The target is a bacterial HIT domain-containing protein.

Target sequence: MCYDKNNTFAKILRGDIPSNTIYEDYYTLAFKDIDPCTPFHVLIVPKGDYVSLSDFSQKASDSEILGFVRAIGNIIYQFNLAEKGYRIVANSGSDANQEVLHFHLHMLAGRKLGSMCK

Starting binder sequence: SEEEEFKKLTKEEAIAKLRKLYKRYRKKYKGKAITAEEMFKEDEDYRKFVKLRQQFNKQYPGELV

Predicted starting complex, target first:
Amino acid sequence: MCYDKNNTFAKILRGDIPSNTIYEDYYTLAFKDIDPCTPFHVLIVPKGDYVSLSDFSQKASDSEILGFVRAIGNIIYQFNLAEKGYRIVANSGSDANQEVLHFHLHMLAGRKLGSMCK
Amino acid sequence: SEEEEFKKLTKEEAIAKLRKLYKRYRKKYKGKAITAEEMFKEDEDYRKFVKLRQQFNKQYPGELV
């Protein structure tokens, strides 16, 4: 699958679409979801051109992978999410309703989240 | 006020202003780990961006992704 540089998250990363940034470092940008389903609903993206988690795992450098995982931990710490808990979801492909083909995680928190899928 | 002047802009002008503020505050922190809380405390451009983005969302719900 080829990366489309005109996807929404690519535009956010290069500044063409302003996002509501909650965290940024060298490897990672995190911003609020426009249609949150929980009180804390954040999208976390690596800055490189990866369409999915499997694409990221196959093509990203060791430093990009480590930096991305460290950023996730930094966000959890900064927003005190560990105590009450959070859910991280990676959607890939049509069965998971992935609408933007740039690898991203949803981080959901701030209330009871309910069961995993039915 | 800056909010009142922002309200007078067309949608396209408002988006362009938000884009400029967005690029400006992100450029300051290039290569550094930074959070929204830190930026809000320390950066006037970020505070302005937050304020004006809230105003934009009132005028044009669902337009920014």
């Amino acid at each position: 699958m080829c990366y489309d540089k005109n996807n929404t998250f690519a535009k956010i990363l290069r500044g063409d679409i302003p996002s509501n940034t909650i965290y940024e470092d060298y490897y990672t940008l995190a911003f609020k979801d426009i249609d949150p389903c929980t009180p804390f609903h954040v999208l976390i993206v690596p800055k490189g051109d990866y369409v999915s988690l499997s694409d990221f795992s196959q093509k990203a450098s060791d430093s990009e992978i480590l930096g991305f995982v460290r950023a996730i931990g930094n966000i959890i710490y900064q927003f005190n999410l560990a105590e009450k808990g959070y859910r991280i979801v990676a959607n890939s492909g049509s069965d998971a309703n992935q609408e933007v083909l740039h690898f991203h995680l949803h981080m959901l928190a701030g209330r009871k989240l309910g069961s995993m899928c039915k | 006020s800056e909010e009142e002047e922002f309200k007078k802009l067309t949608k396209e002008e408002a988006i362009a202003k938000l884009r400029k503020l967005y690029k400006r505050y992100r450029k300051k922190y290039k290569g550094k780990a930074i959070t929204a809380e830190e930026m809000f405390k320390e950066d006037e451009d970020y505070r302005k961006f937050v304020k004006l983005r809230q105003q934009f969302n009132k005028q044009y719900p669902g337009e920014l992704v």

All structures and binding changes described here are computed predictions, not experimental observations.

## Mutant 1

Is binding diminished when the binder carries Arg26Lys, Gly31Trp, Phe49Trp and Arg53Ile? Yes, it is predicted to be diminished. These changes touch helix 2, the following loop and helix 4. Neither design can be placed reliably on the target, so contacts cannot explain the difference. The starting design remains the parent, the best design so far and the basis for further changes.

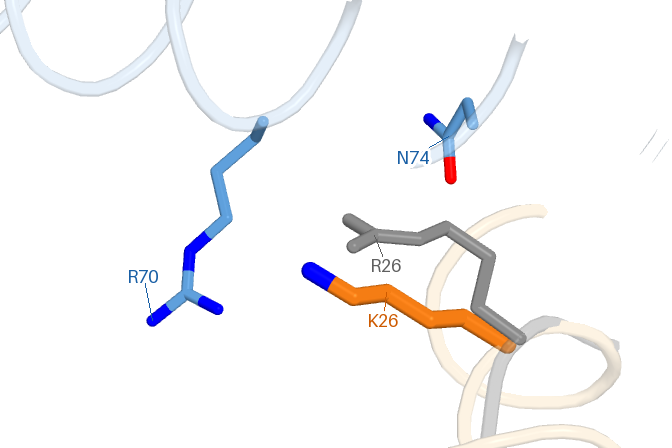
Arg26Lys near target Arg70 and Asn74, with the old binder laid onto the new pose, the old side chain gray, the new one orange and target residues blue. In every panel, a dashed line is a polar contact in that particular model; the text goes by what most predictions agree on, which may be fewer bonds.

## Mutant 2

Does the Ile34Val mutant still hold onto the target as well as before? Yes, and it is predicted to hold even better. A defined pose emerges, with the backbone of binder loop residue Val34 hydrogen-bonded to that of target Glu24. The smaller side chain may help the loop settle against this target strand. Ile34Val is carried forward.

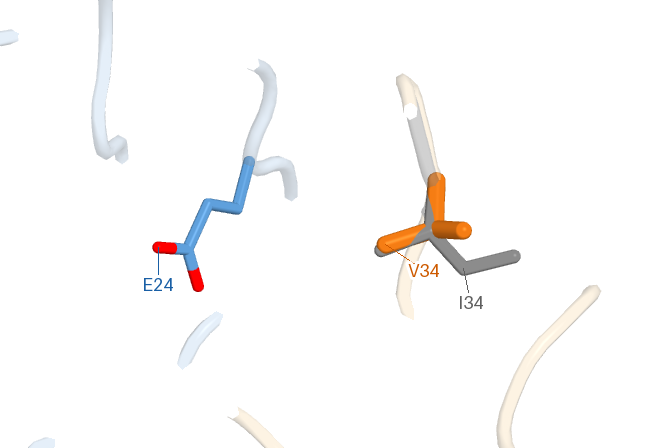
Ile34Val with target Glu24.

## Mutant 3

With Arg26Lys, Lys32His, Thr35Met and Arg53Tyr, does the binder bind more tightly than the parent? No; predicted binding is far weaker, and the pose becomes uncertain. In the parent, Arg26 on helix 2 forms a salt bridge with target Glu24 and hydrogen-bonds to the target backbone at Ile12 and Leu13. Binder Thr35 rests against target Gln78, binder Arg53 hydrogen-bonds to target Asn20, and binder Lys32 makes little contact. Lysine may be unable to reproduce Arg26's network, though no change is tested alone.

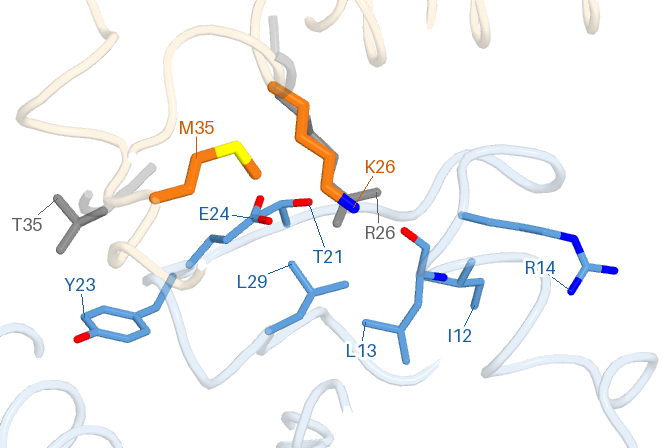
Arg26Lys and Thr35Met, overlaid on the parent's pose, with target Ile12, Leu13, Arg14, Thr21, Tyr23, Glu24 and Leu29.

## Mutant 4

Does the Arg19Lys mutant retain, exceed or fall short of the parent's binding? It is predicted to fall far short. The parent's Arg19, on helix 2, lies against target Asp16 and hydrogen-bonds to its backbone, whereas the mutant has no dependable pose. Since the charge is preserved, this particular parent seems to rely on arginine's reach or hydrogen-bonding geometry.

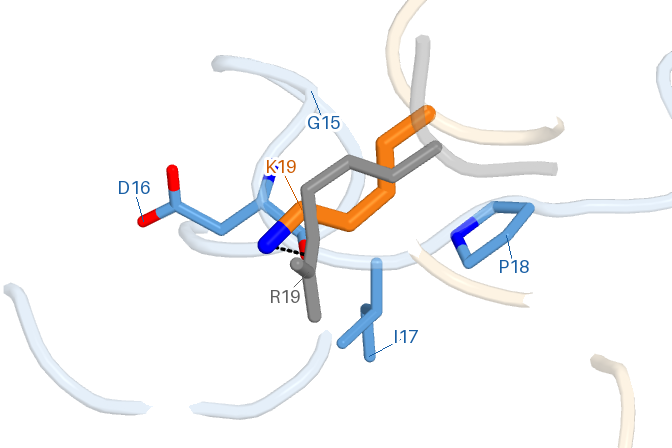
Arg19Lys with target Gly15, Asp16, Ile17 and Pro18.

## Mutant 5

Will Phe49Arg and Val65Ala let the binder engage the target more strongly? No, it is expected to engage far less strongly, with no clear docking position. In the parent, Phe49 on helix 4 covers target Pro18, and the terminal Val65 nestles against target Asn20, Lys32 and Ile34. Trading a ring for a charged group and trimming valine probably both sacrifice nonpolar packing.

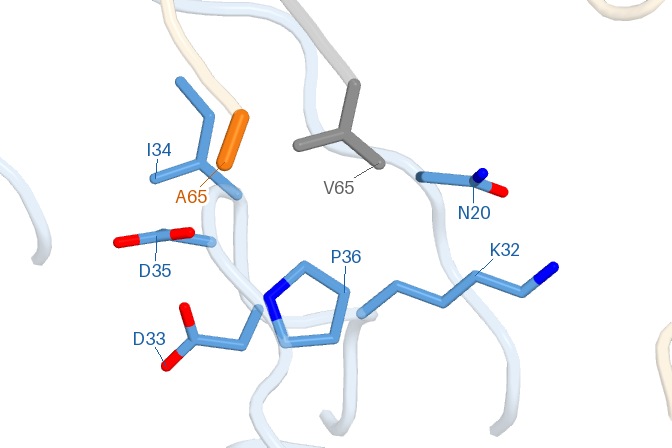
Val65Ala, overlaid on the parent's pose, with target Asn20, Lys32, Asp33, Ile34, Asp35 and Pro36.

## Mutant 6

Is the combination of Tyr22Arg, Lys23Glu, Val34Leu and Thr35Ser favourable or unfavourable for binding? It is predicted to be unfavourable, and the mutant cannot be placed reliably. The parent's Tyr22, on helix 2, fits against target Gly15, Ile17, Pro18 and Ser19, hydrogen-bonding to Ser19 and the Ile12 backbone. Arginine may fit this niche poorly. Binder Lys23 pairs with target Asp16, while binder Val34 and Thr35 meet target Glu24 and Gln78, so the other changes could also contribute.

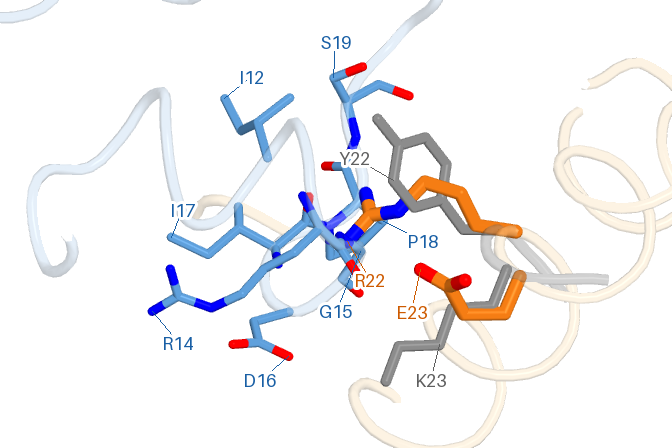
Tyr22Arg and Lys23Glu, overlaid on the parent's pose, with target Ile12 and Arg14 through Ser19.

## Mutant 7

Is binding diminished in the mutant with Lys23Glu and Leu52Arg? Yes, computed binding is diminished, and the pose is unresolved. The parent's Lys23 lies on target Gly15 and forms a salt bridge with Asp16, which glutamate might instead repel. Binder Leu52 has no lasting target contact, but a charge there could disturb the packing of helix 4. The two effects cannot be separated.

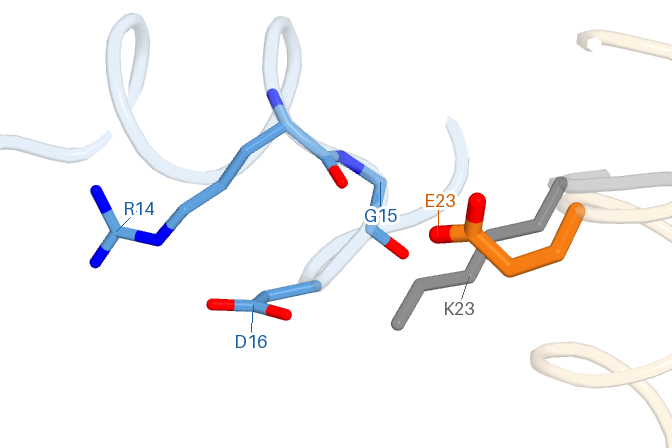
Lys23Glu, overlaid on the parent's pose, with target Arg14, Gly15 and Asp16.

## Mutant 8

With Leu18Asp and Phe49Tyr, does the binder still hold on as well as before? No, it is predicted to hold on far less well, without a settled pose. In the parent, Leu18 on helix 2 grazes target Pro18, and Phe49 presses against the same proline. Adding a carboxylate and a hydroxyl plausibly makes the surroundings too polar for that nonpolar ring.

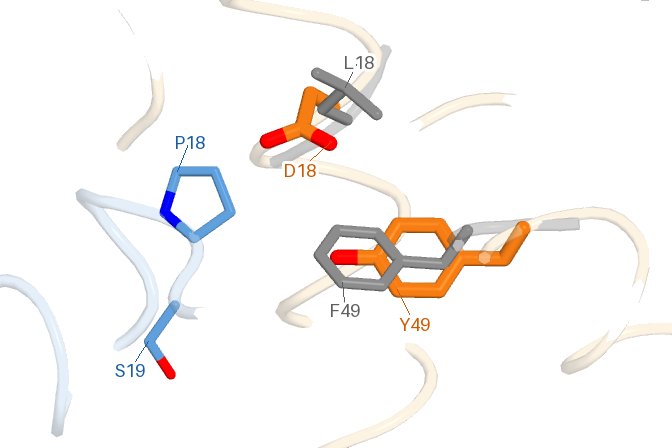
Phe49Tyr and Leu18Asp, overlaid on the parent's pose, with target Pro18 and Ser19.

## Mutant 9

Does the Met39Gln mutant bind more tightly than the parent? No; modelled binding is far weaker, and its placement is uncertain. The parent's Met39, on helix 3, only brushes target Thr21, which hardly explains so large an effect. Methionine may support local packing in a way that polar glutamine cannot.

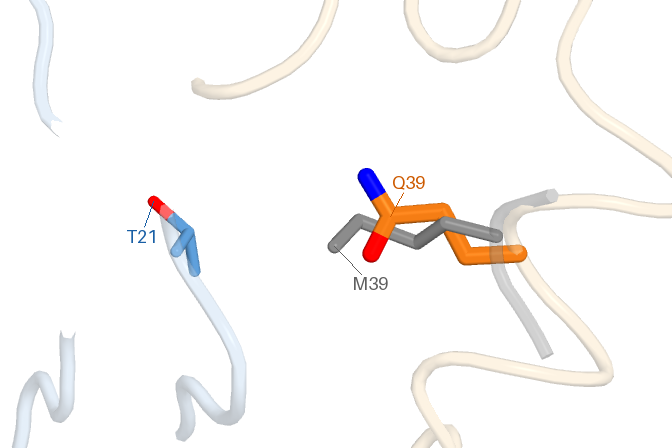
Met39Gln, overlaid on the parent's pose, with target Thr21.

## Mutant 10

Does the mutant with Asp43Ser and Arg53Phe retain, exceed or fall short of the parent's binding? It is predicted to exceed it by far. On helix 4, binder Arg53 touches and hydrogen-bonds to target Asn20; Phe53 gives up that bond but lies against both Asn20 and target Ile34. An aromatic ring probably suits this partly nonpolar patch, although a contribution from binder loop position 43, which has no persistent target contact in either design, cannot be excluded.

Elsewhere, binder Leu18 closes onto target Pro18, and binder Tyr25 gains hydrogen bonds to the target backbone at Ser19 and Thr21. Binder Lys23 loses its salt bridge, and binder Val65 leaves target Ile34. Both changes pass into the new parent.

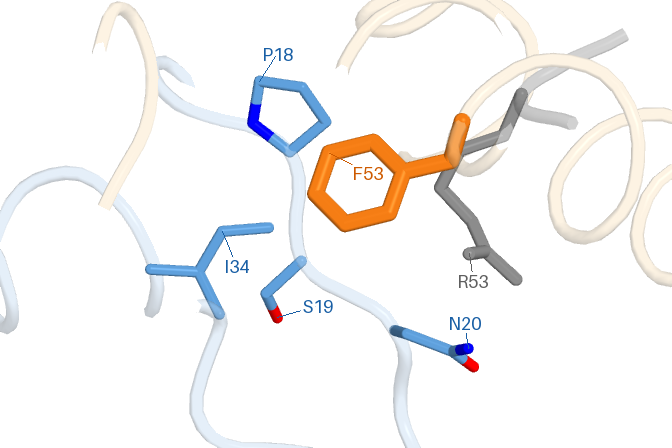
Arg53Phe with target Pro18, Ser19, Asn20 and Ile34.

## Mutant 11

Will Tyr25Ser let the binder engage the target more strongly? No, far less strongly according to the prediction, which yields no reliable pose. From helix 2, the parent's Tyr25 hydrogen-bonds to the target backbone at Ser19 and Thr21, and both touches and hydrogen-bonds to the Thr21 side chain. Serine keeps a hydroxyl but is probably too short to reach these partners.

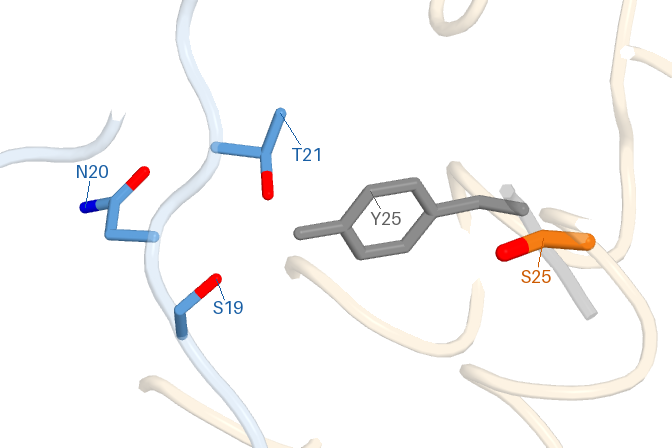
Tyr25Ser with target Ser19, Asn20 and Thr21.

## Mutant 12

Are Arg19Ala and Asn57Glu together favourable or unfavourable for binding? They are predicted to be strongly unfavourable. Binder Ala19 only skims the target loop, losing arginine's packing on Asp16 and its hydrogen bond to that residue's backbone. Binder Tyr25 also loses its bonds to the target backbone and its packing on target Thr21, although the binder's Lys23 salt bridge returns. Binder position 57 stays at the fringe of target Ile34, so truncation at position 19 is the likelier cause, though unproven.

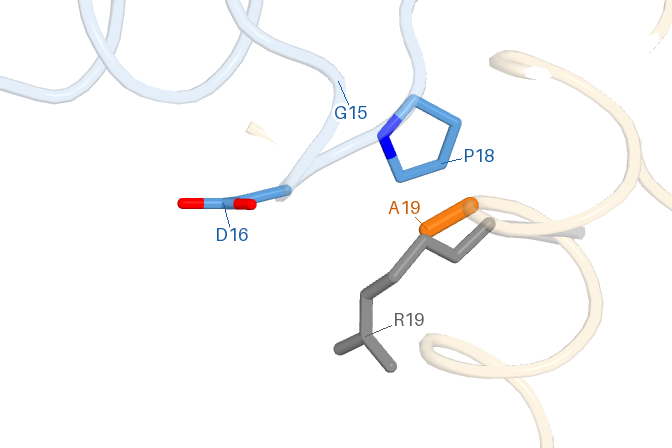
Arg19Ala with target Gly15, Asp16 and Pro18.

## Mutant 13

Is binding diminished by Lys17Leu, Arg19Lys, Lys23Asn and Tyr29Phe, all on helix 2? No; it is predicted to be enhanced. Binder Asn23 keeps lysine's contact with target Gly15 and adds a hydrogen bond to its backbone. Binder Lys19 still rests on target Asp16 but lacks arginine's hydrogen bond, while binder positions 17 and 29 make no stable target contact before or after.

Arg19Lys, so costly alone in mutant 4, is therefore tolerated in this setting. The new Asn23 bond or the contacts gained in mutant 10 may compensate, but no single change can claim the gain. All four are carried forward.

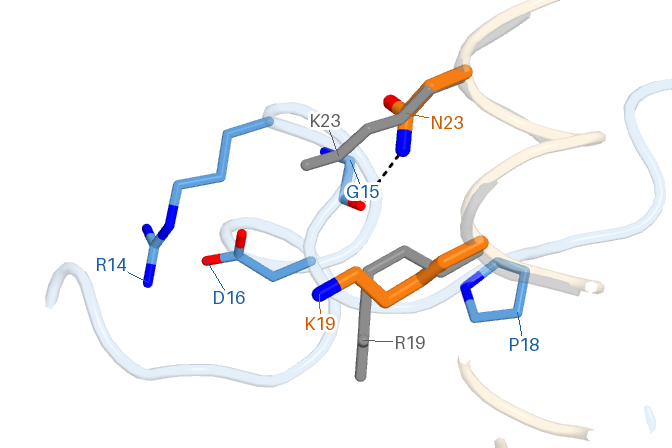
Arg19Lys and Lys23Asn with target Arg14, Gly15, Asp16 and Pro18.

## Mutant 14

With Met39Ser and Val65Met, does the binder still hold on as well as before? No, its predicted hold is far weaker. Binder Met65 extends valine's contact with target Thr8 to Phe9 and Ile12, but binder Ser39 loses methionine's contact with target Thr21. The backbone hydrogen bonds from binder Val34 and Ala36 to target Glu24 and Ile22 disappear, and target Thr21 trades a hydrogen bond with binder Tyr25 for one with Tyr22. Together with mutant 9, this suggests that Met39 helps position the binder against the target strand.

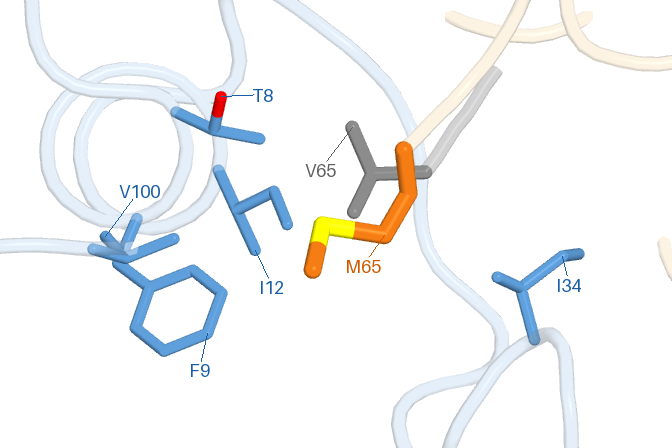
Val65Met with target Thr8, Phe9, Ile12, Ile34 and Val100.

## Mutant 15

Does the mutant with Ala33Arg and Val65Phe bind more tightly than the parent? No; computed binding is far weaker, with no well-defined pose. The parent's loop residue Ala33 lightly touches target Tyr23, Glu24 and Asp25, and its Val65 sits against target Thr8. Both replacements are much bulkier and might crowd these sites, but the contacts do not reveal which matters.

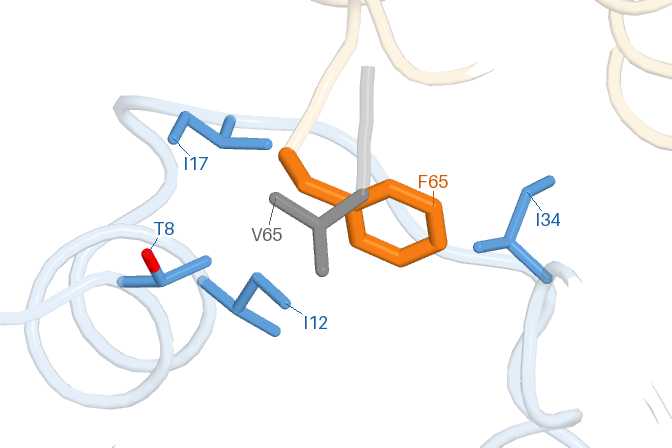
Val65Phe, overlaid on the parent's pose, with target Thr8, Ile12, Ile17 and Ile34.

## Mutant 16

With Leu18Arg, Thr35Val, Tyr46His and Phe49Thr, does the binder retain, exceed or fall short of the parent's binding? It is expected to fall far short, and its position becomes uncertain. The parent's Leu18 and Phe49 both contact target Pro18, with Phe49 also covering Ser19 and Asn20. Binder Tyr46 hydrogen-bonds to target Asn20 and the Thr21 backbone, and binder Thr35 meets target Gln78. An added charge and shorter side chains probably disrupt the fit around the target loop, though their individual shares are unknown.

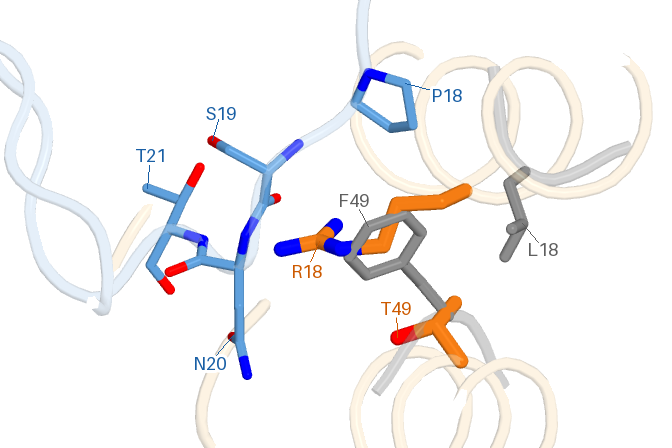
Leu18Arg and Phe49Thr, overlaid on the parent's pose, with target Pro18, Ser19, Asn20 and Thr21.

## Mutant 17

Will Tyr22Ile let the binder engage the target more strongly? No, it is predicted to engage far less strongly, and no trustworthy pose remains. The parent's Tyr22 lays its ring along target Gly15, Ile17, Pro18 and Ser19 while hydrogen-bonding to Ser19 and the Ile12 backbone. Isoleucine has neither the flat ring nor the hydroxyl, suggesting that hydrophobicity alone is insufficient here.

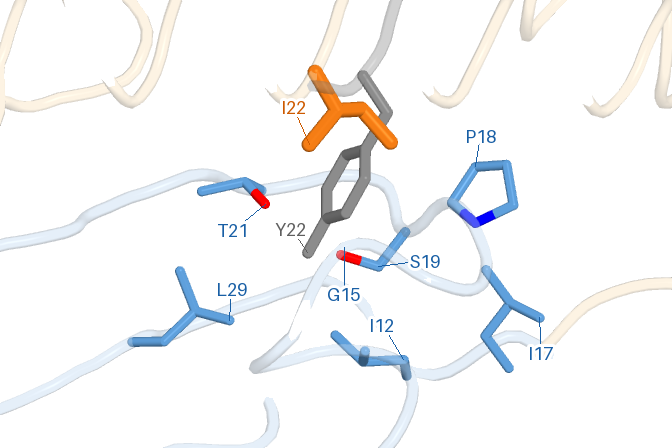
Tyr22Ile with target Ile12, Gly15, Ile17, Pro18, Ser19, Thr21 and Leu29.

## What this target wants

The best design is mutant 13, predicted to bind far better than the starting design and with a confidently modelled interface. It carries Lys17Leu, Arg19Lys, Lys23Asn, Tyr29Phe, Ile34Val, Asp43Ser and Arg53Phe.

Final binder sequence: SEEEEFKKLTKEEAIALLKKLYNRYRKKFKGKAVTAEEMFKESEDYRKFVKLFQQFNKQYPGELV

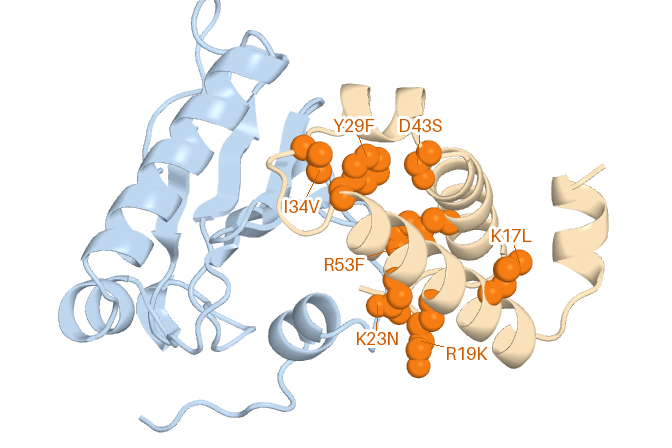
The whole final complex, with the target pale blue, the binder pale orange and side chains that differ from the start as orange spheres.

The predictions favour a binder that follows the target from Ile12 to Glu24 and hydrogen-bonds to its exposed backbone. On binder helix 2, that means tyrosines at 22 and 25, each supported by a single-change test. The best design adds arginine at 26 for target Glu24 and the nearby backbone, a long basic side chain at 19 against target Asp16, and a neutral amide at 23 against target Gly15. Binder Val34 and Ala36 pair with the target strand through their backbones, apparently helped by nonpolar Met39.

Around target Pro18, Asn20 and Ile34, the predictions favour nonpolar cover from binder Leu18, Phe49 and Phe53, with Tyr46 supplying hydrogen bonds alongside. They disfavour smaller replacements for binder Tyr22 or Tyr25 and polar replacements for Met39. Less certainly, since the changes come in combinations, they also disfavour charged or polar groups at binder positions 18 and 49, alanine at 19, an acid at 23 and added bulk at 33 or 65. Even a conservative change such as Arg19Lys needs judging in the parent that will carry it.